# Mutating a minibinder against a Halobacteriales protein phosphatase

The starting design was a helical minibinder of 64 residues, and the prediction could not settle on where it sat on its target, a protein phosphatase from unclassified Halobacteriales.

Starting design: MSLEELIERANKQDIEGFKELAEMLYDGKVSKEEVKKRLNPDAFQDFLEVYQYVVFEKKKEKRR

Target: MGESDNRGRIAYRFSSAAPEEQYVYGACSPGWHSAADQETCLDEWIRFMNSEGIERVCCLQAGCHLDSERANVSAYREAFGRNRVLHTPVPDQHLIDIDTLDDEILPFLAESAAAGEPVVVHSLAGVTRPGQVLAAWLVHGRGYESTEAVDTVIEMGRDPTAAVDAGNATRSELFELLGALGERGHDE

The two are predicted to dock like this:
């Protein structure tokens, strides 16, 4: 692994949910670091994800599928396969609805891990919405305690507590959400 | 780059335009209300995520 490999991971904020996590990753969107002439941003992002072994995409952005040179769900489906792309727009700076996590996002991540097919969860900057999702994954899919999951995601460079910092949720509400997901995950 | 040019770039969802405009907002050179008024709704939603990133990075710098 050379310095150029590491530069790509830094540029895309690409890393796994935890040091031992093999399948679930977070990242920024295509075009996050690009200049205004962005004709190749989407293709470069897809090529990078392929080079890292990513086989599935979970896109958290609203409206991104309308811009051919940025996050583009149709392009993802062509590159990765129609059943390997999940588009679940979620609002930034708020807690993600538990039913969206439990019914859509976490099952998609669990399918990826069970199949041995790495998945990237991405937003625009790759910090806050992926931070919340990856913490939820560690609790639900990996059996982490809620505090441990939050601390781990922070250590990996993301922000799972943005909703609390923004004043749109309490810390208690965040940990109630995570605790509920932990109880549901043990049945899988 | 002028505010007008940054607004025009941000309305095209240019990420660097968002970052520069977000820096201006953080520095108090433009108000959030002005930005909200001048960006189309989709651009404003993406802008807010970029602004949150800028605030997060600025808080990190202050702790150092």
């Amino acid at each position: 692994m050379g310095e150029s490999d590491n530069r790509g991971r830094i540029a895309y904020r690409f890393s796994s949910a935890a040091p031992e996590e093999q399948y679930v990753y977070g990242a920024c969107s295509p075009g996050w670091h690009s200049a205004a002439d962005q004709e190749t941003c989407l293709d470069e992002w897809i090529r990078f994800m392929n080079s890292e072994g990513i086989e599935r995409v979970c896109c958290l952005q609203a409206g991104c599928h309308l811009d051919s040179e940025r996050a583009n769900v149709s392009a993802y489906r062509e590159a990765f396969g129609r059943n390997r792309v999940l588009h679940t727009p979620v609002p930034d700076q708020h807690l993600i609805d538990i039913d969206t996590l439990d019914d859509e996002i976490l099952p998609f991540l669990a399918e990826s891990a069970a199949a041995g097919e790495p998945v990237v969860v991405h937003s625009l900057a790759g910090v806050t919405r992926p931070g919340q999702v990856l913490a939820a994954w560690l609790v639900h899919g990996r059996g982490y305690e809620s505090t441990e999951a939050v601390d781990t995601v922070i250590e990996m460079g993301r922000d799972p507590t943005a909703a609390v910092d923004a004043g749109n949720a309490t810390r208690s509400e965040l940990f109630e959400l995570l605790g509920a997901l932990g109880e549901r995950g043990h049945d899988e | 780059m002028s505010l007008e040019e940054l607004i025009e770039r941000a309305n095209k969802q240019d990420i660097e335009g968002f970052k520069e405009l977000a820096e201006m907002l953080y520095d108090g050179k433009v108000s959030k209300e002005e930005v909200k008024k001048r960006l189309n709704p989709d651009a404003f939603q993406d802008f807010l995520e970029v602004y949150q990133y800028v605030v997060f990075e600025k808080k990190k710098e202050k702790r150092r």

Nothing was measured in a lab: all structures and outcomes here were computed. Each mutant was made from, and compared with, the best design up to that point, called the working design.

## 1. Q13F

Q13F scored far above the starting design and became the working design. The binder now had a defined pose, with its new loop phenylalanine resting against target G63. Glycine leaves its backbone exposed, which probably suited a flat ring better than a flexible, polar glutamine.

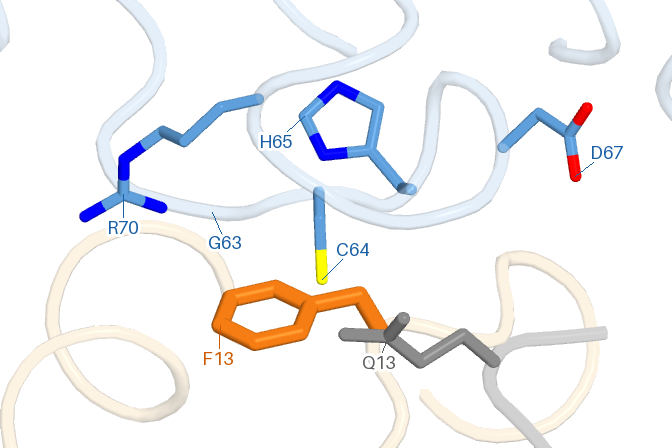
Q13F near target G63, C64 and H65, with the old side chain in gray, the new one in orange and target residues in blue. These views use one predicted model apiece and draw its polar contacts as dashes; a bond that most other predictions lack is treated as absent in the text.

## 2. F13V/L48V

F13V/L48V scored far below the working design. Binder F13 had lain against target G63, and L48 in helix 4 against target Q93; with two valines, the binder could no longer be placed reliably. These short, branched side chains may have failed to reach, though either mutation could have been responsible.

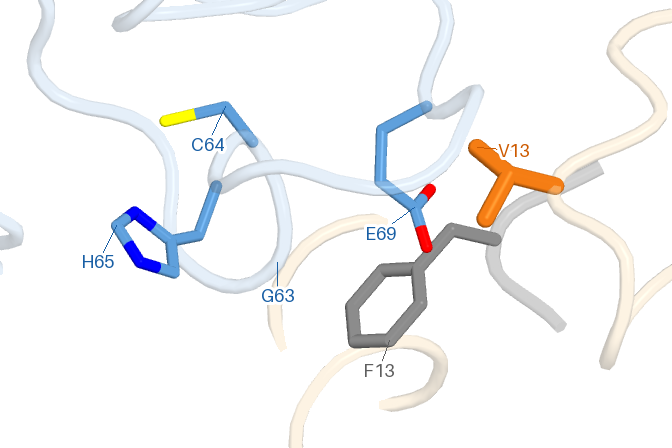
F13V beside target G63, C64, H65 and E69.

## 3. D46M/L48M/V50A

The helix 4 mutant D46M/L48M/V50A scored below the working design. Binder D46 had formed a salt bridge with target R129 and hydrogen bonds to the backbone of A62 and G63, whereas methionine only grazed target Q61 and L124. M48 lost hold of target Q93, and A50 kept just a trace of valine's packing against target W32 and L124. The binder shifted, and new contacts with target V127 and D159 apparently did not compensate.

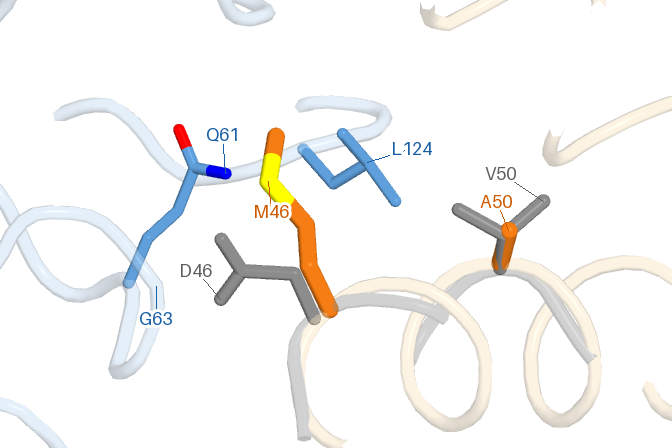
D46M and V50A near target Q61, G63 and L124, with the old binder laid onto the new pose.

## 4. F13M

On its own, F13M scored far below the working design. The ring that had covered target G63 was gone, and so was any dependable pose. Methionine is also hydrophobic and fairly large, so this loop position seemed to need the flat shape of a ring as well.

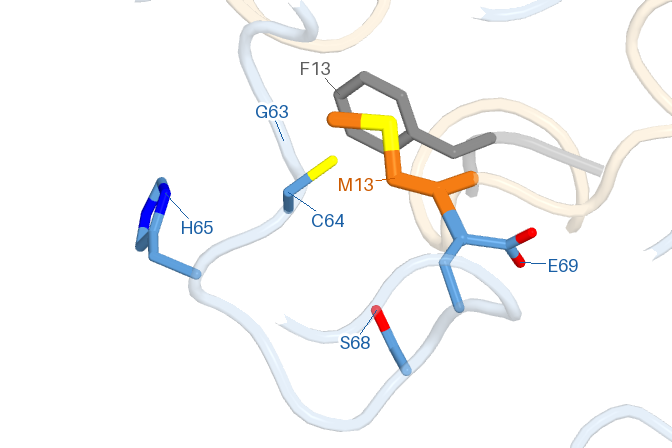
F13M near target G63, C64, H65, S68 and E69.

## 5. Q52S/Y53S

Q52S/Y53S scored above the working design, and both serines were carried forward. S52 preserved glutamine's hydrogen bond to target Q93, while position 53 moved from target W32 and A125 to V127. Binder D42 and D46 picked up target H65, and F56 reached target G157, although some contacts, including F13 with target G63, lapsed. Smaller side chains may have let helix 4 settle more comfortably, but neither mutation was tested alone.

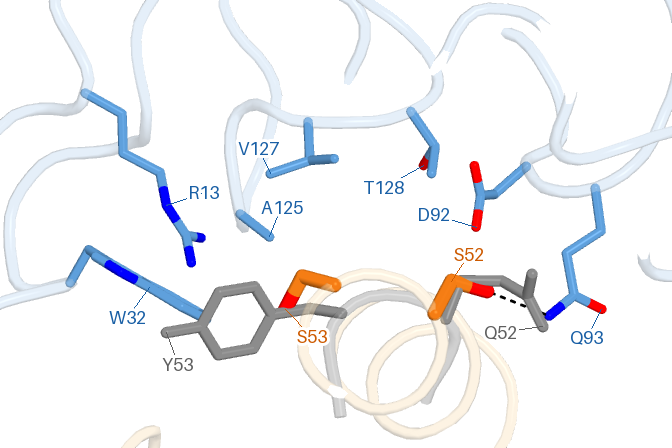
Q52S and Y53S among target W32, Q93, A125 and V127.

## 6. D46E/E49K/E57D

With D46E/E49K/E57D, the binder scored far below the working design. Its E49 had been a hub, forming a salt bridge with target R129 and hydrogen bonds to target S123 and the backbone of L124 and A125. Binder D46 had bonded to target H65, and E57 had paired with target R13. The mutant had no trustworthy pose. Placing a positive lysine in a site suited to an anion was the likeliest cause, although the altered lengths of the other two acids may have contributed.

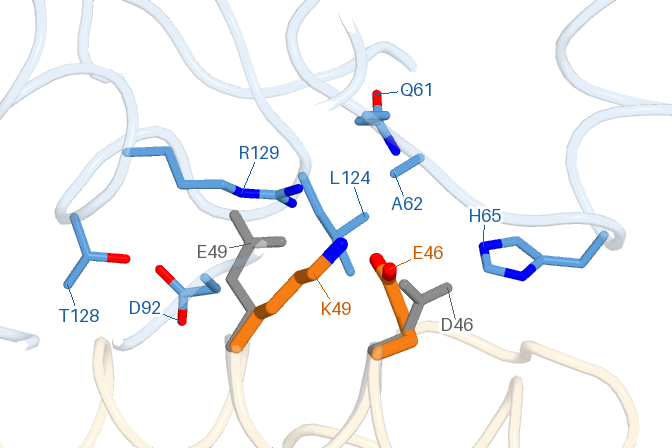
E49K and D46E near target H65, L124 and R129, with the mutant laid onto the earlier design's pose.

## 7. K19R/F56E

K19R/F56E scored below the working design. K19 in binder helix 2 had lain along target W32 and hydrogen-bonded to its backbone, while F56 had covered target V127, G157, R158 and D159. Neither replacement held a lasting contact, and the binder moved. Glutamate was probably a poor substitute for a broad nonpolar ring, but its effect could not be separated from the arginine's.

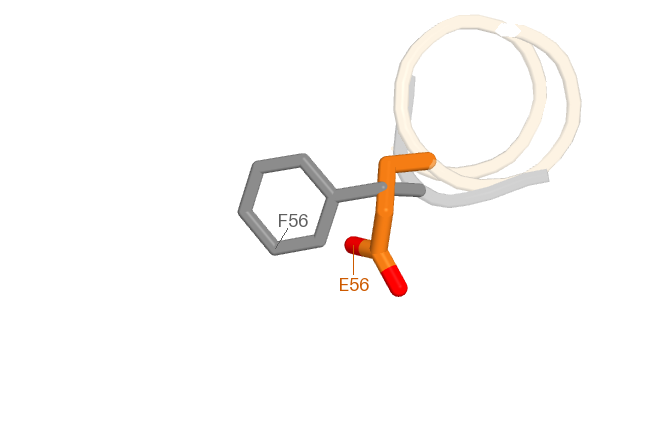
F56E with the old binder laid onto the new pose and no target residue close enough to be drawn.

## 8. M24F/V35A/E49D

M24F/V35A/E49D scored above the working design and replaced it. The shorter D49 retained the salt bridge to target R129 and the backbone bond to target A125, but lost glutamate's other hydrogen bonds and sat near the like charge of target D92. Binder positions 24 and 35 had no stable contact with the target before or after. The contacts did not explain the gain, which may have arisen within the binder's own fold.

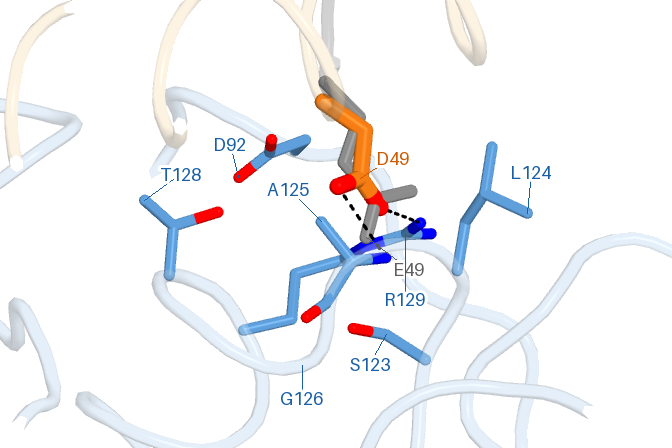
E49D among target D92, S123, L124, A125 and R129.

## 9. E20K/K36E/F56L

The mutant E20K/K36E/F56L scored far below the working design. L56 still touched target V127 but missed the stretch from G157 to D159 that phenylalanine had covered. Binder S53 swapped target V127 for R13 and W32, and K59 lost its salt bridge to target D165. Reduced packing may have mattered, as may the two charge reversals, although both lay outside the interface.

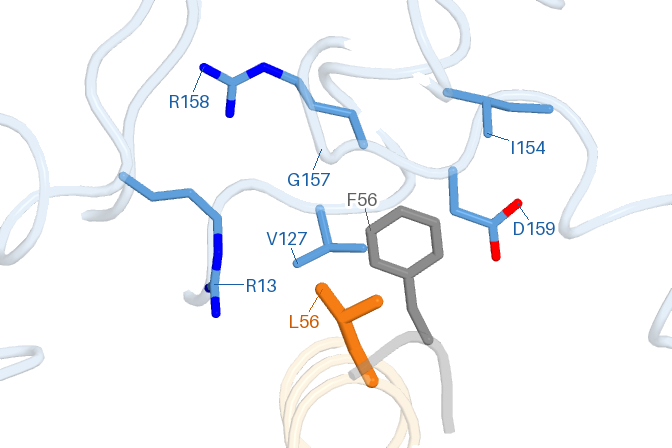
F56L near target V127, G157, R158 and D159.

## 10. V50I/S53A/K59R

V50I/S53A/K59R scored far below the working design. Each new side chain kept its predecessor's target partners: W32 and L124 for I50, V127 for A53, and D165 for R59. The only contact lost was between binder F18 and target L124. Isoleucine might have crowded that shared hydrophobic patch, but the contacts gave little reason for so large a drop.

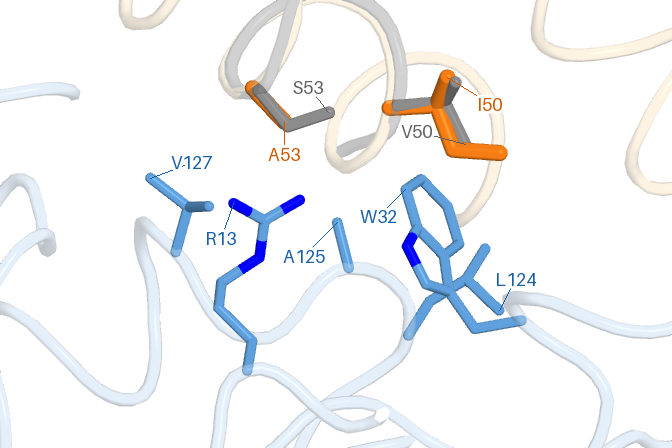
V50I and S53A beside target W32, L124, A125 and V127.

## 11. I15W/D49Y

Together, I15W/D49Y scored far below the working design. Binder I15 had nestled among target G31, W32, R70 and L124, and D49 had supplied the negative charge facing target R129. With bulky aromatics at both sites, the prediction found no convincing placement. Overfilling either site or removing the acid could account for that.

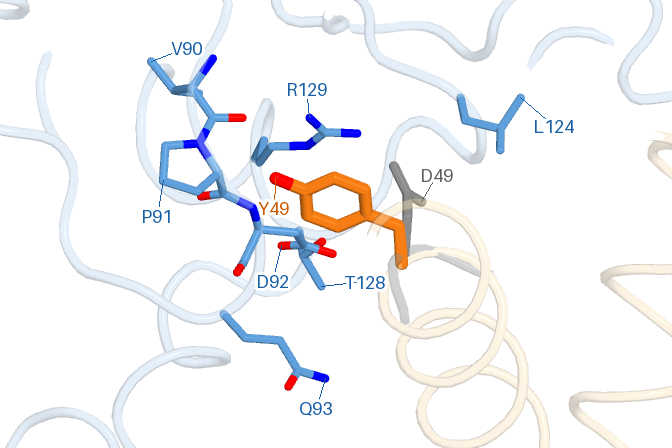
D49Y near target D92, L124 and R129, with the mutant laid onto the earlier design's pose.

## 12. D14L

The single mutation D14L scored below the working design. Neither side chain engaged the target consistently, so the contacts offered no explanation. Aspartate often stabilizes a turn or caps the start of a helix, and here it may have helped shape the binder loop between F13 and I15.

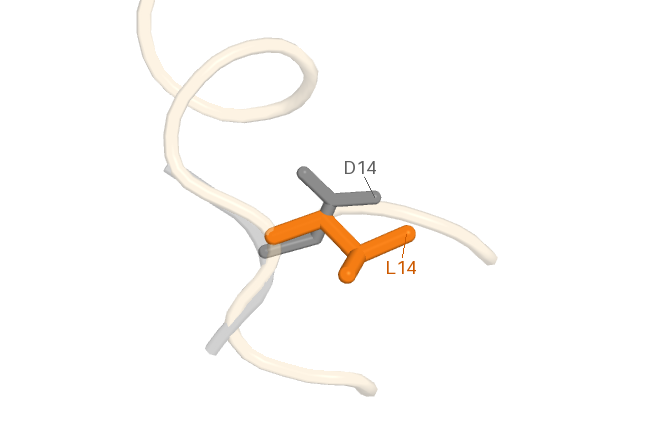
D14L, with no target residue near enough to be drawn.

## 13. I15V/K19R/K59E

I15V/K19R/K59E scored below the working design. V15 stayed against target W32 and R70 but no longer reached G31 or L124, and E59 gave up lysine's salt bridge to target D165. R19 reproduced lysine's contacts with target W32. The lost contacts therefore pointed to binder position 15 or 59, without isolating either.

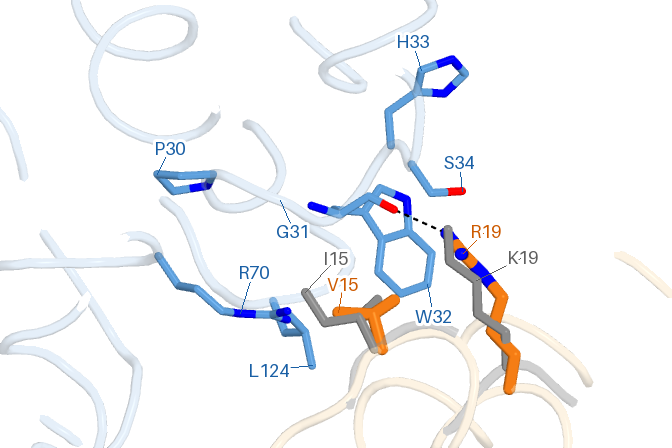
I15V and K19R near target G31, W32, R70 and L124.

## 14. F13H/E16A/R63H

F13H/E16A/R63H scored about level with the working design and was not kept. F13 had by then been lying against target C64 and H65; H13 instead made a backbone hydrogen bond with target R70. Binder E16 and R63 had only brushed target W32 and I154, so their replacements had little to lose. Histidine's tolerance here fitted the idea that position 13 favored a flat ring.

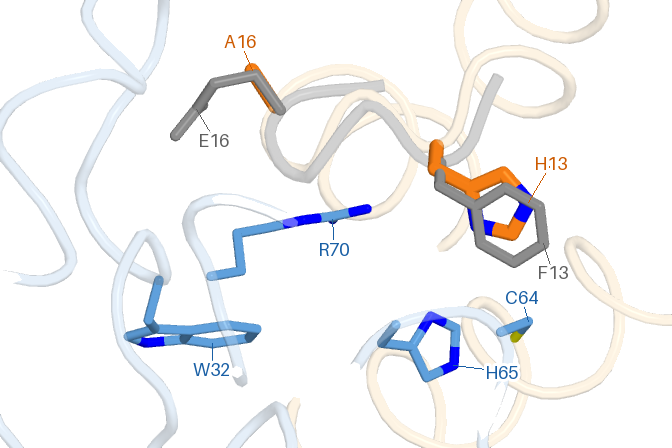
F13H and E16A near target W32, C64, H65 and R70.

## 15. L48E

L48E scored much the same as the working design, which stayed unchanged. Glutamate lay against target Q93 as leucine had and added a backbone hydrogen bond to it, while binder F18 slipped off target L124. Beside this polar target residue, a hydrophobic side chain did not appear necessary.

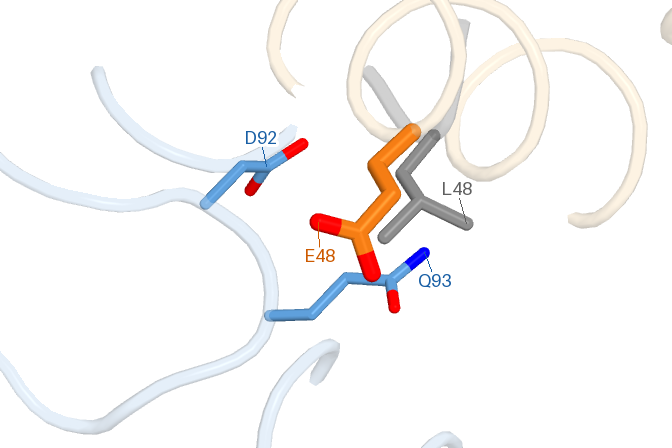
L48E next to target D92 and Q93.

## 16. D46F/E57N

The pair D46F/E57N scored far below the working design. F46 touched target L124 as aspartate had, but N57 lost the salt bridge to target R13. Binder F18 and V50 also came away from target L124, and I15 from target G31. The large ring may have pushed these neighbors off the hydrophobic patch, with the missing charge pair as a possible further cost.

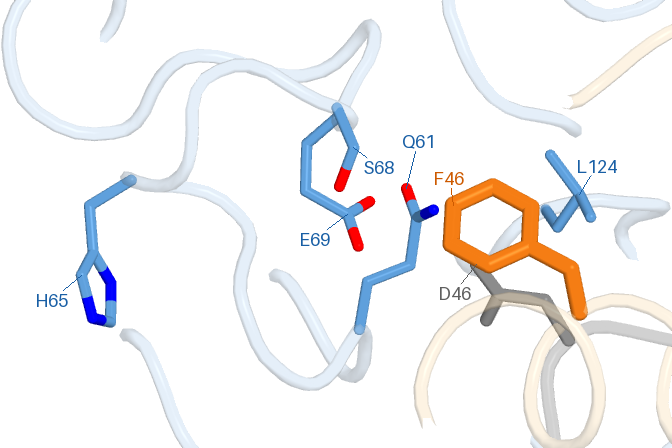
D46F among target Q61, H65, E69 and L124.

## 17. S53Y/F56M/K59E

S53Y/F56M/K59E scored above the working design, and all three mutations were kept. The restored tyrosine left serine's partner, target V127, for target W32 and A125. M56 retained only target V127, and the salt bridges from binder positions 57 and 59 disappeared. In exchange, binder F13, D42 and D46 gained packing against target G63, A62 and Q61, respectively. A better fit there and around the tyrosine may have outweighed the losses farther along helix 4, though no single mutation could be credited.

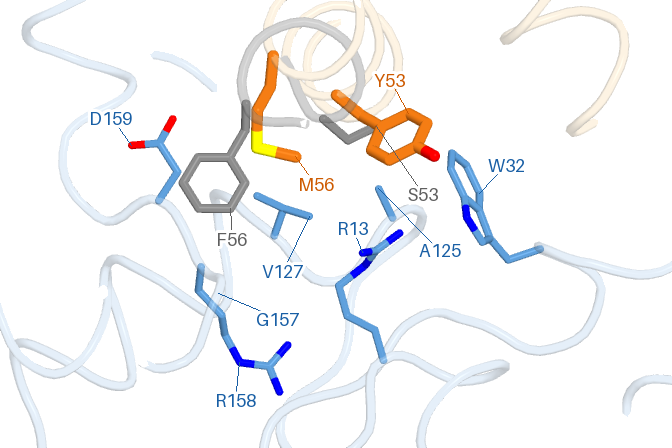
F56M and S53Y near target W32, A125, V127 and G157 to D159.

## The final design and what the target favored

Mutant 17 was the best design overall. It scored far above the start, had a confidently predicted interface, and differed from the start by Q13F/M24F/V35A/E49D/Q52S/F56M/K59E.

Final design: MSLEELIERANKFDIEGFKELAEFLYDGKVSKEEAKKRLNPDAFQDFLDVYSYVVMEKEKEKRR

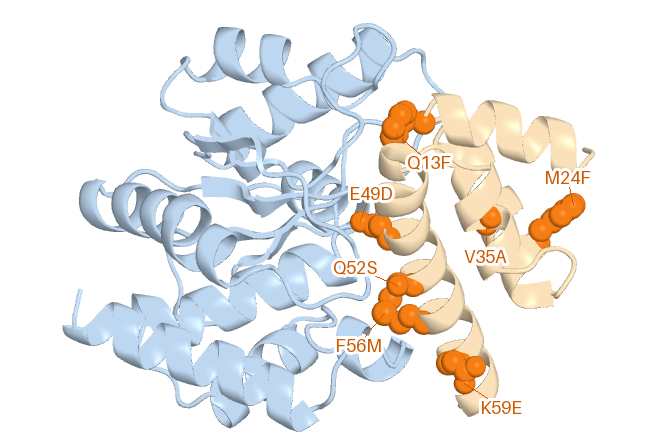
The final complex, with the target in pale blue, the binder in pale orange and side chains that differ from the start as orange spheres.

The predictions favored two acids on binder helix 4, both facing target R129. D46 also hydrogen-bonded to the backbone of target A62 and G63, and D49 to target S123 and the backbone of L124 and A125. Position 49 accepted aspartate or glutamate. Every mutant that removed that acid or replaced D46 scored lower, although each carried other mutations too.

The clearest single preference was for a ring at binder position 13, beside the target loop around G63. Phenylalanine established the pose, histidine was tolerated in one combination, and designs with glutamine, methionine or valine lacked a reliable placement.

Target W32 and L124 appeared to favor closely fitted nonpolar packing, shared among binder I15, F18, V50 and Y53, with K19 bonding to the W32 backbone. Serine was also workable at 53. Along the target loop from V90 to Q93, polar binder residues K32, Q45 and S52 supplied hydrogen bonds, and position 48 took leucine or glutamate. Phenylalanine or methionine at 56 covered target V127, whereas the salt bridges from 57 and 59 were dispensable in the final combination.

The predictions argued against a positive charge at binder position 49, bulky aromatics at 15, 46 or 49, resizing I15 or V50, and glutamate or leucine at 56, all on evidence from combined mutations. They also favored keeping binder D14 over leucine, even though it made no lasting contact with the target.